# Side-chain swaps in a nanobody against SdhE

The target is the FAD assembly factor SdhE from Arthrobacter.

Target sequence: MEASHLDKQRKLTWLAIRTADLNLQDVWVRYFSLAGSVDEYELDAYLHGLIVLPPLECDLIAEAVNELIDEIPPLPRAPYRADLST

Starting nanobody, numbered sequentially rather than by an antibody scheme: QLQLVESGGGLVQAGGSLRLSCTASGSTDAMGWFRQGPGKEREFVAYISRTFGGPEYADSVKGRFTISRDNAKNTLYLQMNSLKSEDTAVYYCAAGYIEGVILYDVWGKGTRVTVSS

Structure prediction before any mutation:
Amino acid sequence: MEASHLDKQRKLTWLAIRTADLNLQDVWVRYFSLAGSVDEYELDAYLHGLIVLPPLECDLIAEAVNELIDEIPPLPRAPYRADLST
Amino acid sequence: QLQLVESGGGLVQAGGSLRLSCTASGSTDAMGWFRQGPGKEREFVAYISRTFGGPEYADSVKGRFTISRDNAKNTLYLQMNSLKSEDTAVYYCAAGYIEGVILYDVWGKGTRVTVSS
């Protein structure tokens, strides 16, 4: 039901944070810059499933995570022989 | 399969003190106390986390309640002083823990605190 959608968003947001190896403090700082009104400890408790946040705040947290993901520098690529100077 | 067991609830007169304990069967990342009074929704009381530290408290209990944990015993405590009738509730211990990349939450059965005036 509606509660299962909120819980699914929380779990997938956590998965994105862990998979991208993001620092939770950086997520909160970005979320705050997006006019988020939730305290850092409430963000931590939300991700741990211990409190429920309004849907707008959950979406702002997701936006913060996605902005940080988009800023991750691409990994260096292996060069082909032809990519090196002739 | 992590389990939480609360203890220490009971009947106490207003102005009195109680100490709640919550023992986890394993390691946890975050822990907190929540309470549900008669005819009310469950509300946040106090929180502590390895990631953000803490402690953090609901405004209604600041200065009266103290949360602490003993990591060696996997035990969370709530020292409740200057108790008021409004503190009457079932108190729940809750924890968040990580296995792999999955974050799990678990809740205790609760311990009843009754504050008589």

All structures and effects on binding were computed, not measured, and reflect how a structure prediction model judged the interface.

## Step 1: A30Q and L103V

Together, A30Q and L103V were predicted to diminish binding. In the starting nanobody, Ala30 rested against target His48, and Leu103 against target Trp14, Leu47 and His48. The variant could not be placed reliably, so crowding by glutamine and lost reach with valine were only possible explanations. The starting sequence remained the working design.

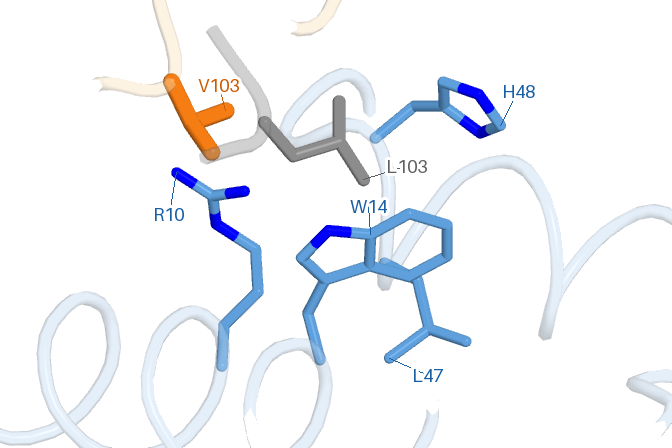
L103V laid onto the earlier pose, with the old side chain gray, the new one orange, and target Arg10, Trp14, Leu47 and His48 blue. In every panel, a dashed line is a polar contact in that particular model; the description keeps to bonds found in a majority of the models.

## Step 2: A30Y and V101N

With A30Y and V101N, the design ranked worse and was set aside. Binder Ala30 had touched target His48, and binder Val101 target Leu15. No dependable pose emerged, but tyrosine may have been too bulky, or polar asparagine a poor partner for leucine.

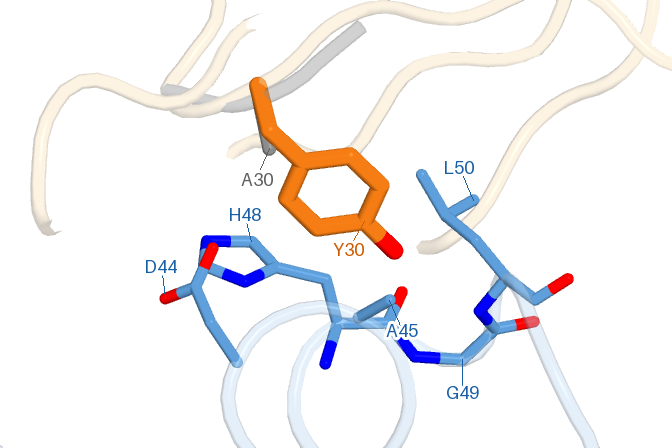
A30Y laid onto the earlier pose, near target Asp44, His48 and Leu50.

## Step 3: I102W

The single swap I102W was predicted to boost binding greatly. Binder Ile102 had made no consistent contact, whereas Trp102 lay against Lys11, Leu12 and Leu15 on a target helix. Its broad ring probably covered the leucines and the lysine's hydrocarbon stem as isoleucine could not.

Binder Leu103 also gained a backbone hydrogen bond to target Arg10 while leaving target Leu47, and binder Val101 no longer packed against target Leu15. This variant became the working design.

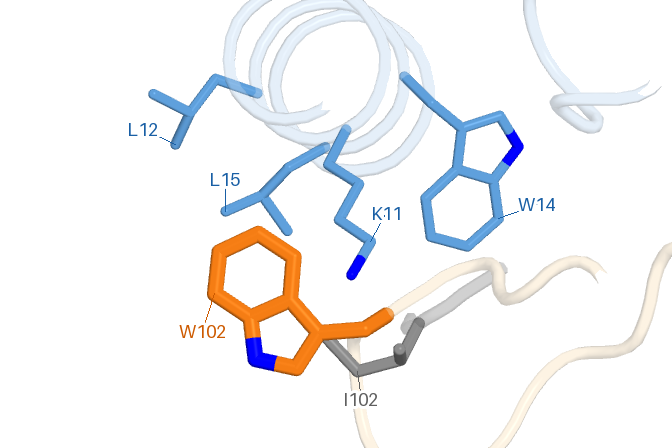
I102W with target Lys11, Leu12, Trp14 and Leu15.

## Step 4: G96V and D105T

G96V with D105T made predicted binding much weaker, and neither was kept. Binder Gly96 had grazed target His48 and Leu50, while binder Asp105 formed a salt bridge with target Arg10 and touched target Gly49. Both replacements branch close to the backbone and may have fitted poorly, but the variant had no trustworthy pose to show this.

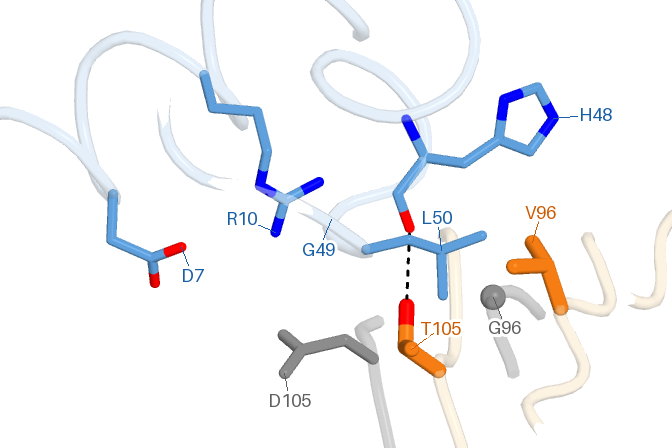
G96V and D105T with target Arg10, His48, Gly49 and Leu50.

## Step 5: F52R and D105N

The pair F52R and D105N ranked worse and was dropped. Binder Phe52 had covered target Glu40, Tyr41 and Asp44; arginine kept only Tyr41, despite the nearby acids. Binder Asn105 exchanged the salt bridge for a hydrogen bond to the backbone of target Gly49.

Elsewhere, target His48 lost binder Asp29 and hydrogen-bonded to binder Tyr47, which released the backbone of target Ala45. Binder Tyr104 reached target Lys11. Reduced packing at position 52 was a plausible cost, though neither swap was tested alone.

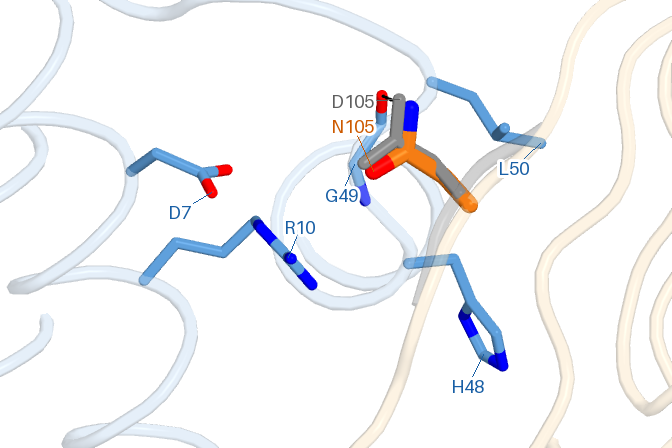
D105N with target Asp7, Arg10 and Gly49.

## Step 6: A30D and A95I

A30D and A95I were predicted to diminish binding sharply, so both alanines stayed. Binder Ala30 had sat against target His48, and binder Ala95 just brushed target Leu50. With no reliable pose, a lack of room for larger side chains could only be inferred.

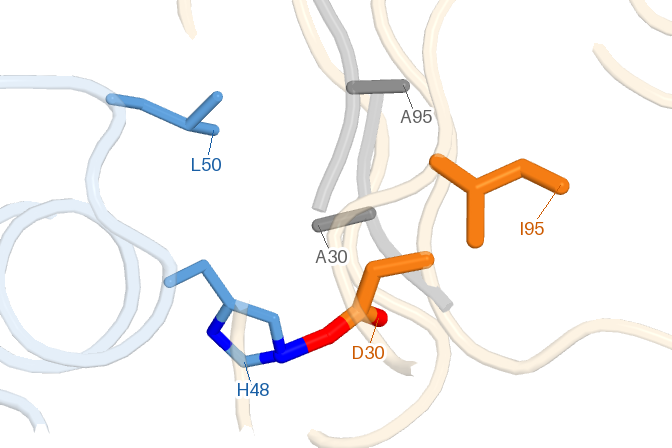
A30D and A95I with target His48 and Leu50.

## Step 7: E56Y and L103E

After E56Y and L103E, predicted binding was far weaker, and the pair was discarded. Binder Glu56 had touched target Tyr41, and binder Leu103 had leaned on target Trp14 and His48. The new arrangement was uncertain. Burying a charge against those rings could have been costly, although a contribution from E56Y could not be excluded.

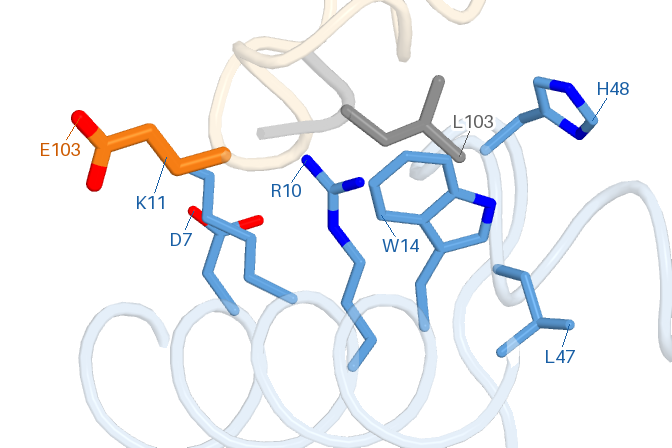
L103E laid onto the earlier pose, near target Arg10, Trp14 and His48.

## Step 8: Y47F

Y47F alone ranked far worse and was not retained. Binder Tyr47 had hydrogen-bonded to target Asp44 and the backbone of target Ala45, while packing against both and target Leu50. Phenylalanine keeps the ring and lacks only the hydroxyl. Although the variant could not be positioned with confidence, the result suggested that this group's hydrogen bonds helped anchor the nanobody.

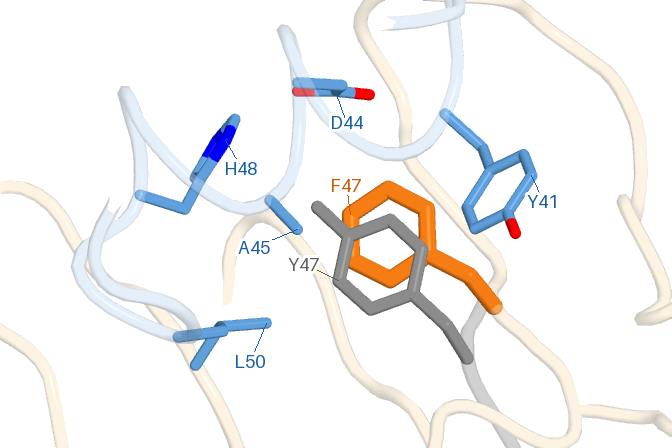
Y47F with target Asp44, Ala45, His48 and Leu50.

## Step 9: D29Y and V101W

Combining D29Y with V101W gave much weaker predicted binding, and the working design stood. Binder Asp29 had hydrogen-bonded to target His48, while binder Val101 skimmed target Trp14, Leu15 and Arg18. No credible pose resulted; either the lost charge or the added bulk might have been responsible.

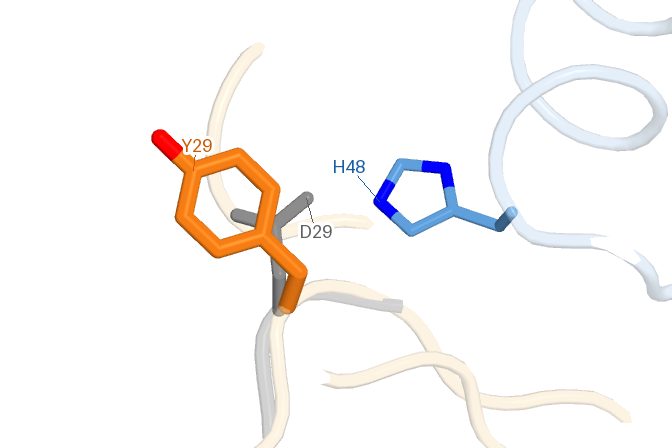
D29Y laid onto the earlier pose, beside target His48.

## Step 10: Y47I and V101Y

The swaps Y47I and V101Y ranked far worse and were abandoned. Isoleucine could not supply binder Tyr47's hydrogen bonds to target Asp44 and Ala45, whereas binder Val101 had little contact to lose. The modelled complex was unreliable, but step 8 suggested that losing the hydroxyl could have been enough.

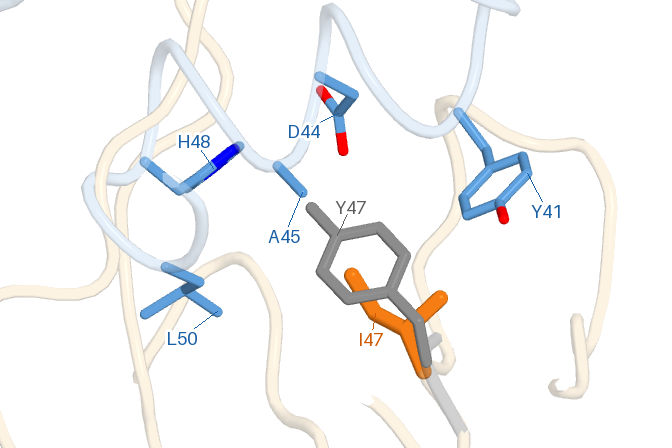
Y47I laid onto the earlier pose, near target Asp44, Ala45 and Leu50.

## Step 11: D29Q

By itself, D29Q was predicted to diminish binding severely, and it was rejected. Binder Asp29 had both touched and hydrogen-bonded to target His48. Glutamine can also form hydrogen bonds, but is longer and neutral. The missing negative charge may have mattered, though no firm pose was available to support that reading.

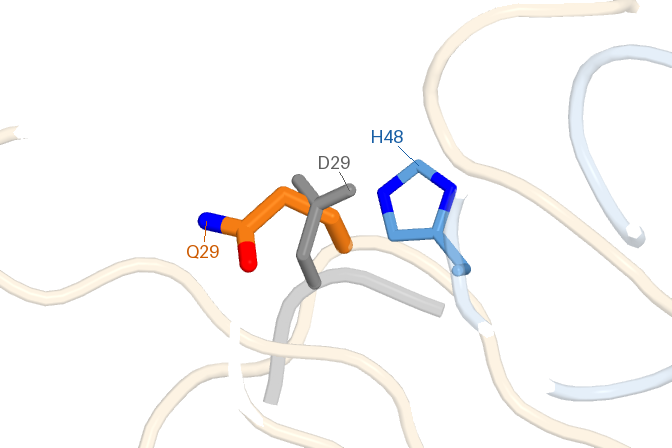
D29Q with target His48.

## Step 12: D29E and F52M

With D29E and F52M, predicted binding was stronger, and both entered the working design. Binder Met52 preserved phenylalanine's packing against target Glu40, Tyr41 and Asp44, while binder Glu29 only grazed target His48. That histidine gained a hydrogen bond from binder Tyr47, and binder Ala94 and Tyr104 met target Leu50 and Lys11, respectively.

Neither swap could be credited alone. Still, glutamate resembles glutamine in size, so the contrast with step 11 hinted that charge at position 29 mattered more than a direct hydrogen bond.

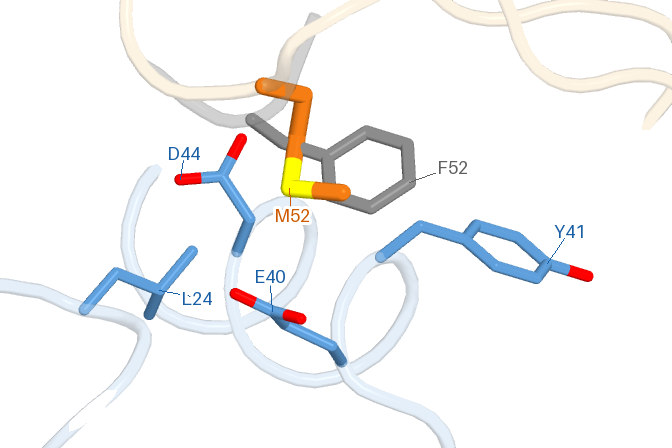
F52M with target Leu24, Glu40, Tyr41 and Asp44.

## Step 13: E56Y and W102L

E56Y paired with W102L ranked worse and was not carried forward. Binder Tyr56 touched target Tyr41, as glutamate had. Binder Leu102 held target Lys11 and Leu15 but lost Leu12, suggesting that it covered the helix less fully than tryptophan.

Other contacts also shifted, blurring the cause. Binder Met52 traded target Tyr41 for Leu24, binder Val101 regained target Leu15, and binder Ala94 left target Leu50.

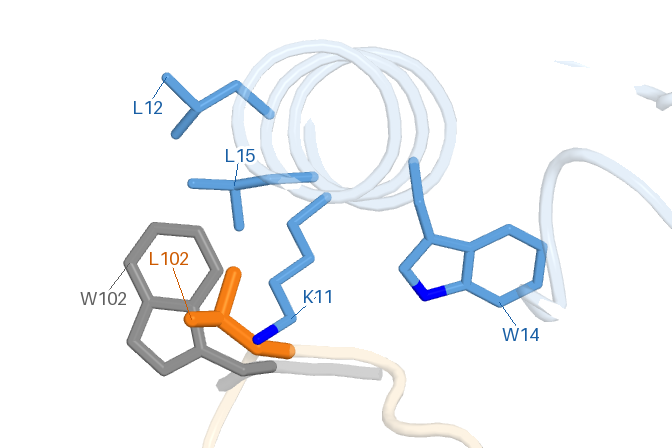
W102L with target Lys11, Leu12, Trp14 and Leu15.

## Step 14: G96A

G96A left predicted binding about the same, so glycine stayed. Binder Ala96 settled against target His48, which glycine had only brushed, while binder Ala94 lost contact with target Leu50. A methyl group apparently fitted here without bringing a net benefit.

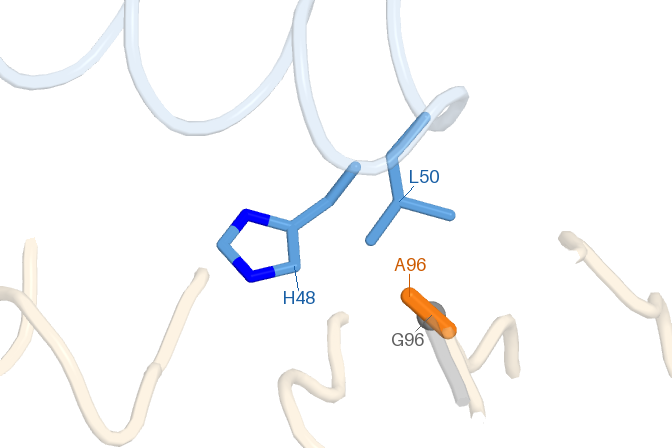
G96A with target His48 and Leu50.

## Step 15: Y47F and D105G

For Y47F with D105G, predicted binding was far weaker, and neither was adopted. The swaps removed the binder hydroxyl that bonded to target Asp44 and His48, and the carboxylate that paired with target Arg10. The variant had no convincing pose. Because Y47F had been damaging alone, the result said little about glycine at position 105.

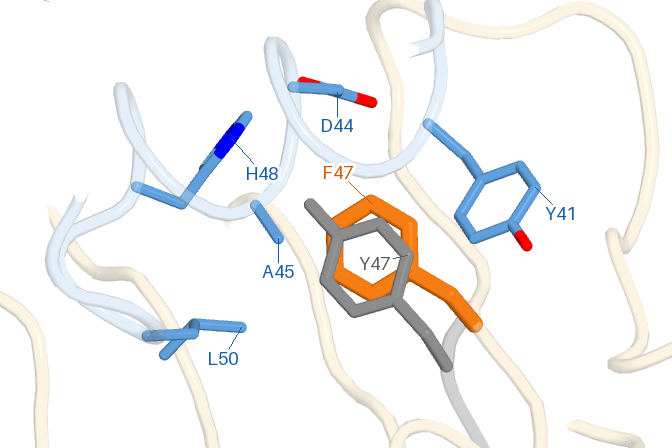
Y47F with target Asp44, Ala45, His48 and Leu50.

## Step 16: G96S and D105S

G96S and D105S were predicted to boost binding, and both joined the working design. Where glycine had made slight contact, binder Ser96 packed against target His48 and hydrogen-bonded to it. Binder Tyr47 gave up its own bond to that histidine, and binder Ala94 left target Leu50.

Binder Ser105 lacked the salt bridge to target Arg10, but bonded to the backbone of target Gly49 and removed a like charge near target Asp7. Either serine's hydroxyl, or the relief of repulsion, may have helped; the pairing left their shares unresolved.

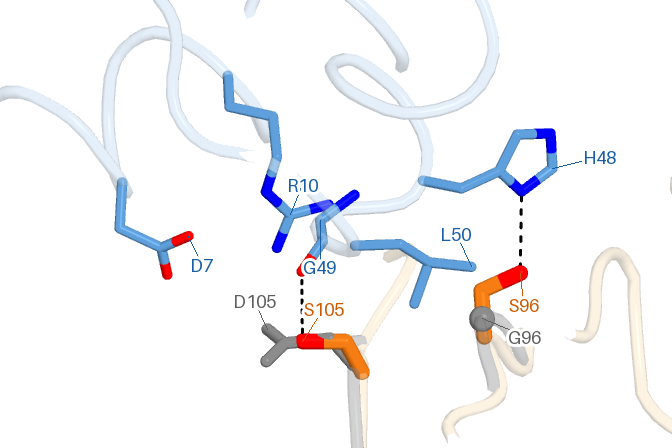
G96S and D105S with target Asp7, Arg10, His48 and Gly49.

## The final design

The best design overall came from step 16. It carried D29E, F52M, G96S, I102W and D105S, ranked far better than the start, and had a confidently predicted interface.

Final sequence: QLQLVESGGGLVQAGGSLRLSCTASGSTEAMGWFRQGPGKEREFVAYISRTMGGPEYADSVKGRFTISRDNAKNTLYLQMNSLKSEDTAVYYCAASYIEGVWLYSVWGKGTRVTVSS

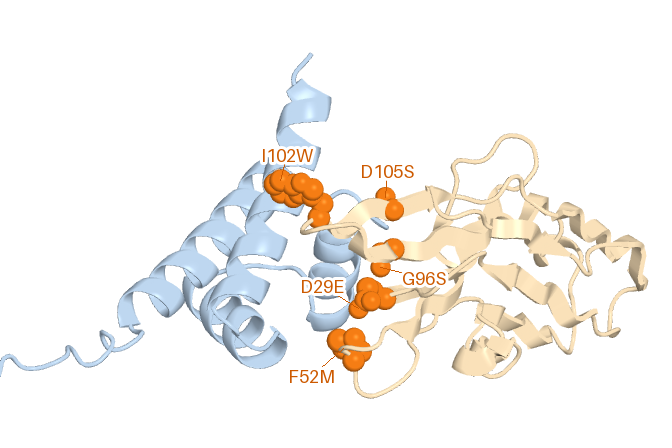
The whole final complex, with the target pale blue, the binder pale orange and side chains that differ from the start as orange spheres.

## What SdhE wants from a binder

The predictions most clearly favored two aromatic binder residues. Tryptophan at 102 spanned target Lys11, Leu12 and Leu15, and tyrosine at 47 combined ring packing with a hydrogen bond to target Asp44. An acidic residue at binder position 29 also appeared preferable, even with little direct contact.

Paired swaps gave softer support for leucine at 103 against target Trp14 and His48, methionine or phenylalanine at 52 over target Glu40, Tyr41 and Asp44, and serines at 96 and 105 bonding to target His48 and Gly49. With those serines, the salt bridge to target Arg10 was dispensable. Binder Phe34, Phe44, Ser49, Thr51 and Ile98 also lined the interface but were never varied.

The predictions disfavored removing the hydroxyl at binder position 47 or the charge at 29. Less certainly, they argued against enlarging Ala30 or Ala95, placing valine at 96 or arginine at 52, shrinking Trp102, and shortening or charging Leu103.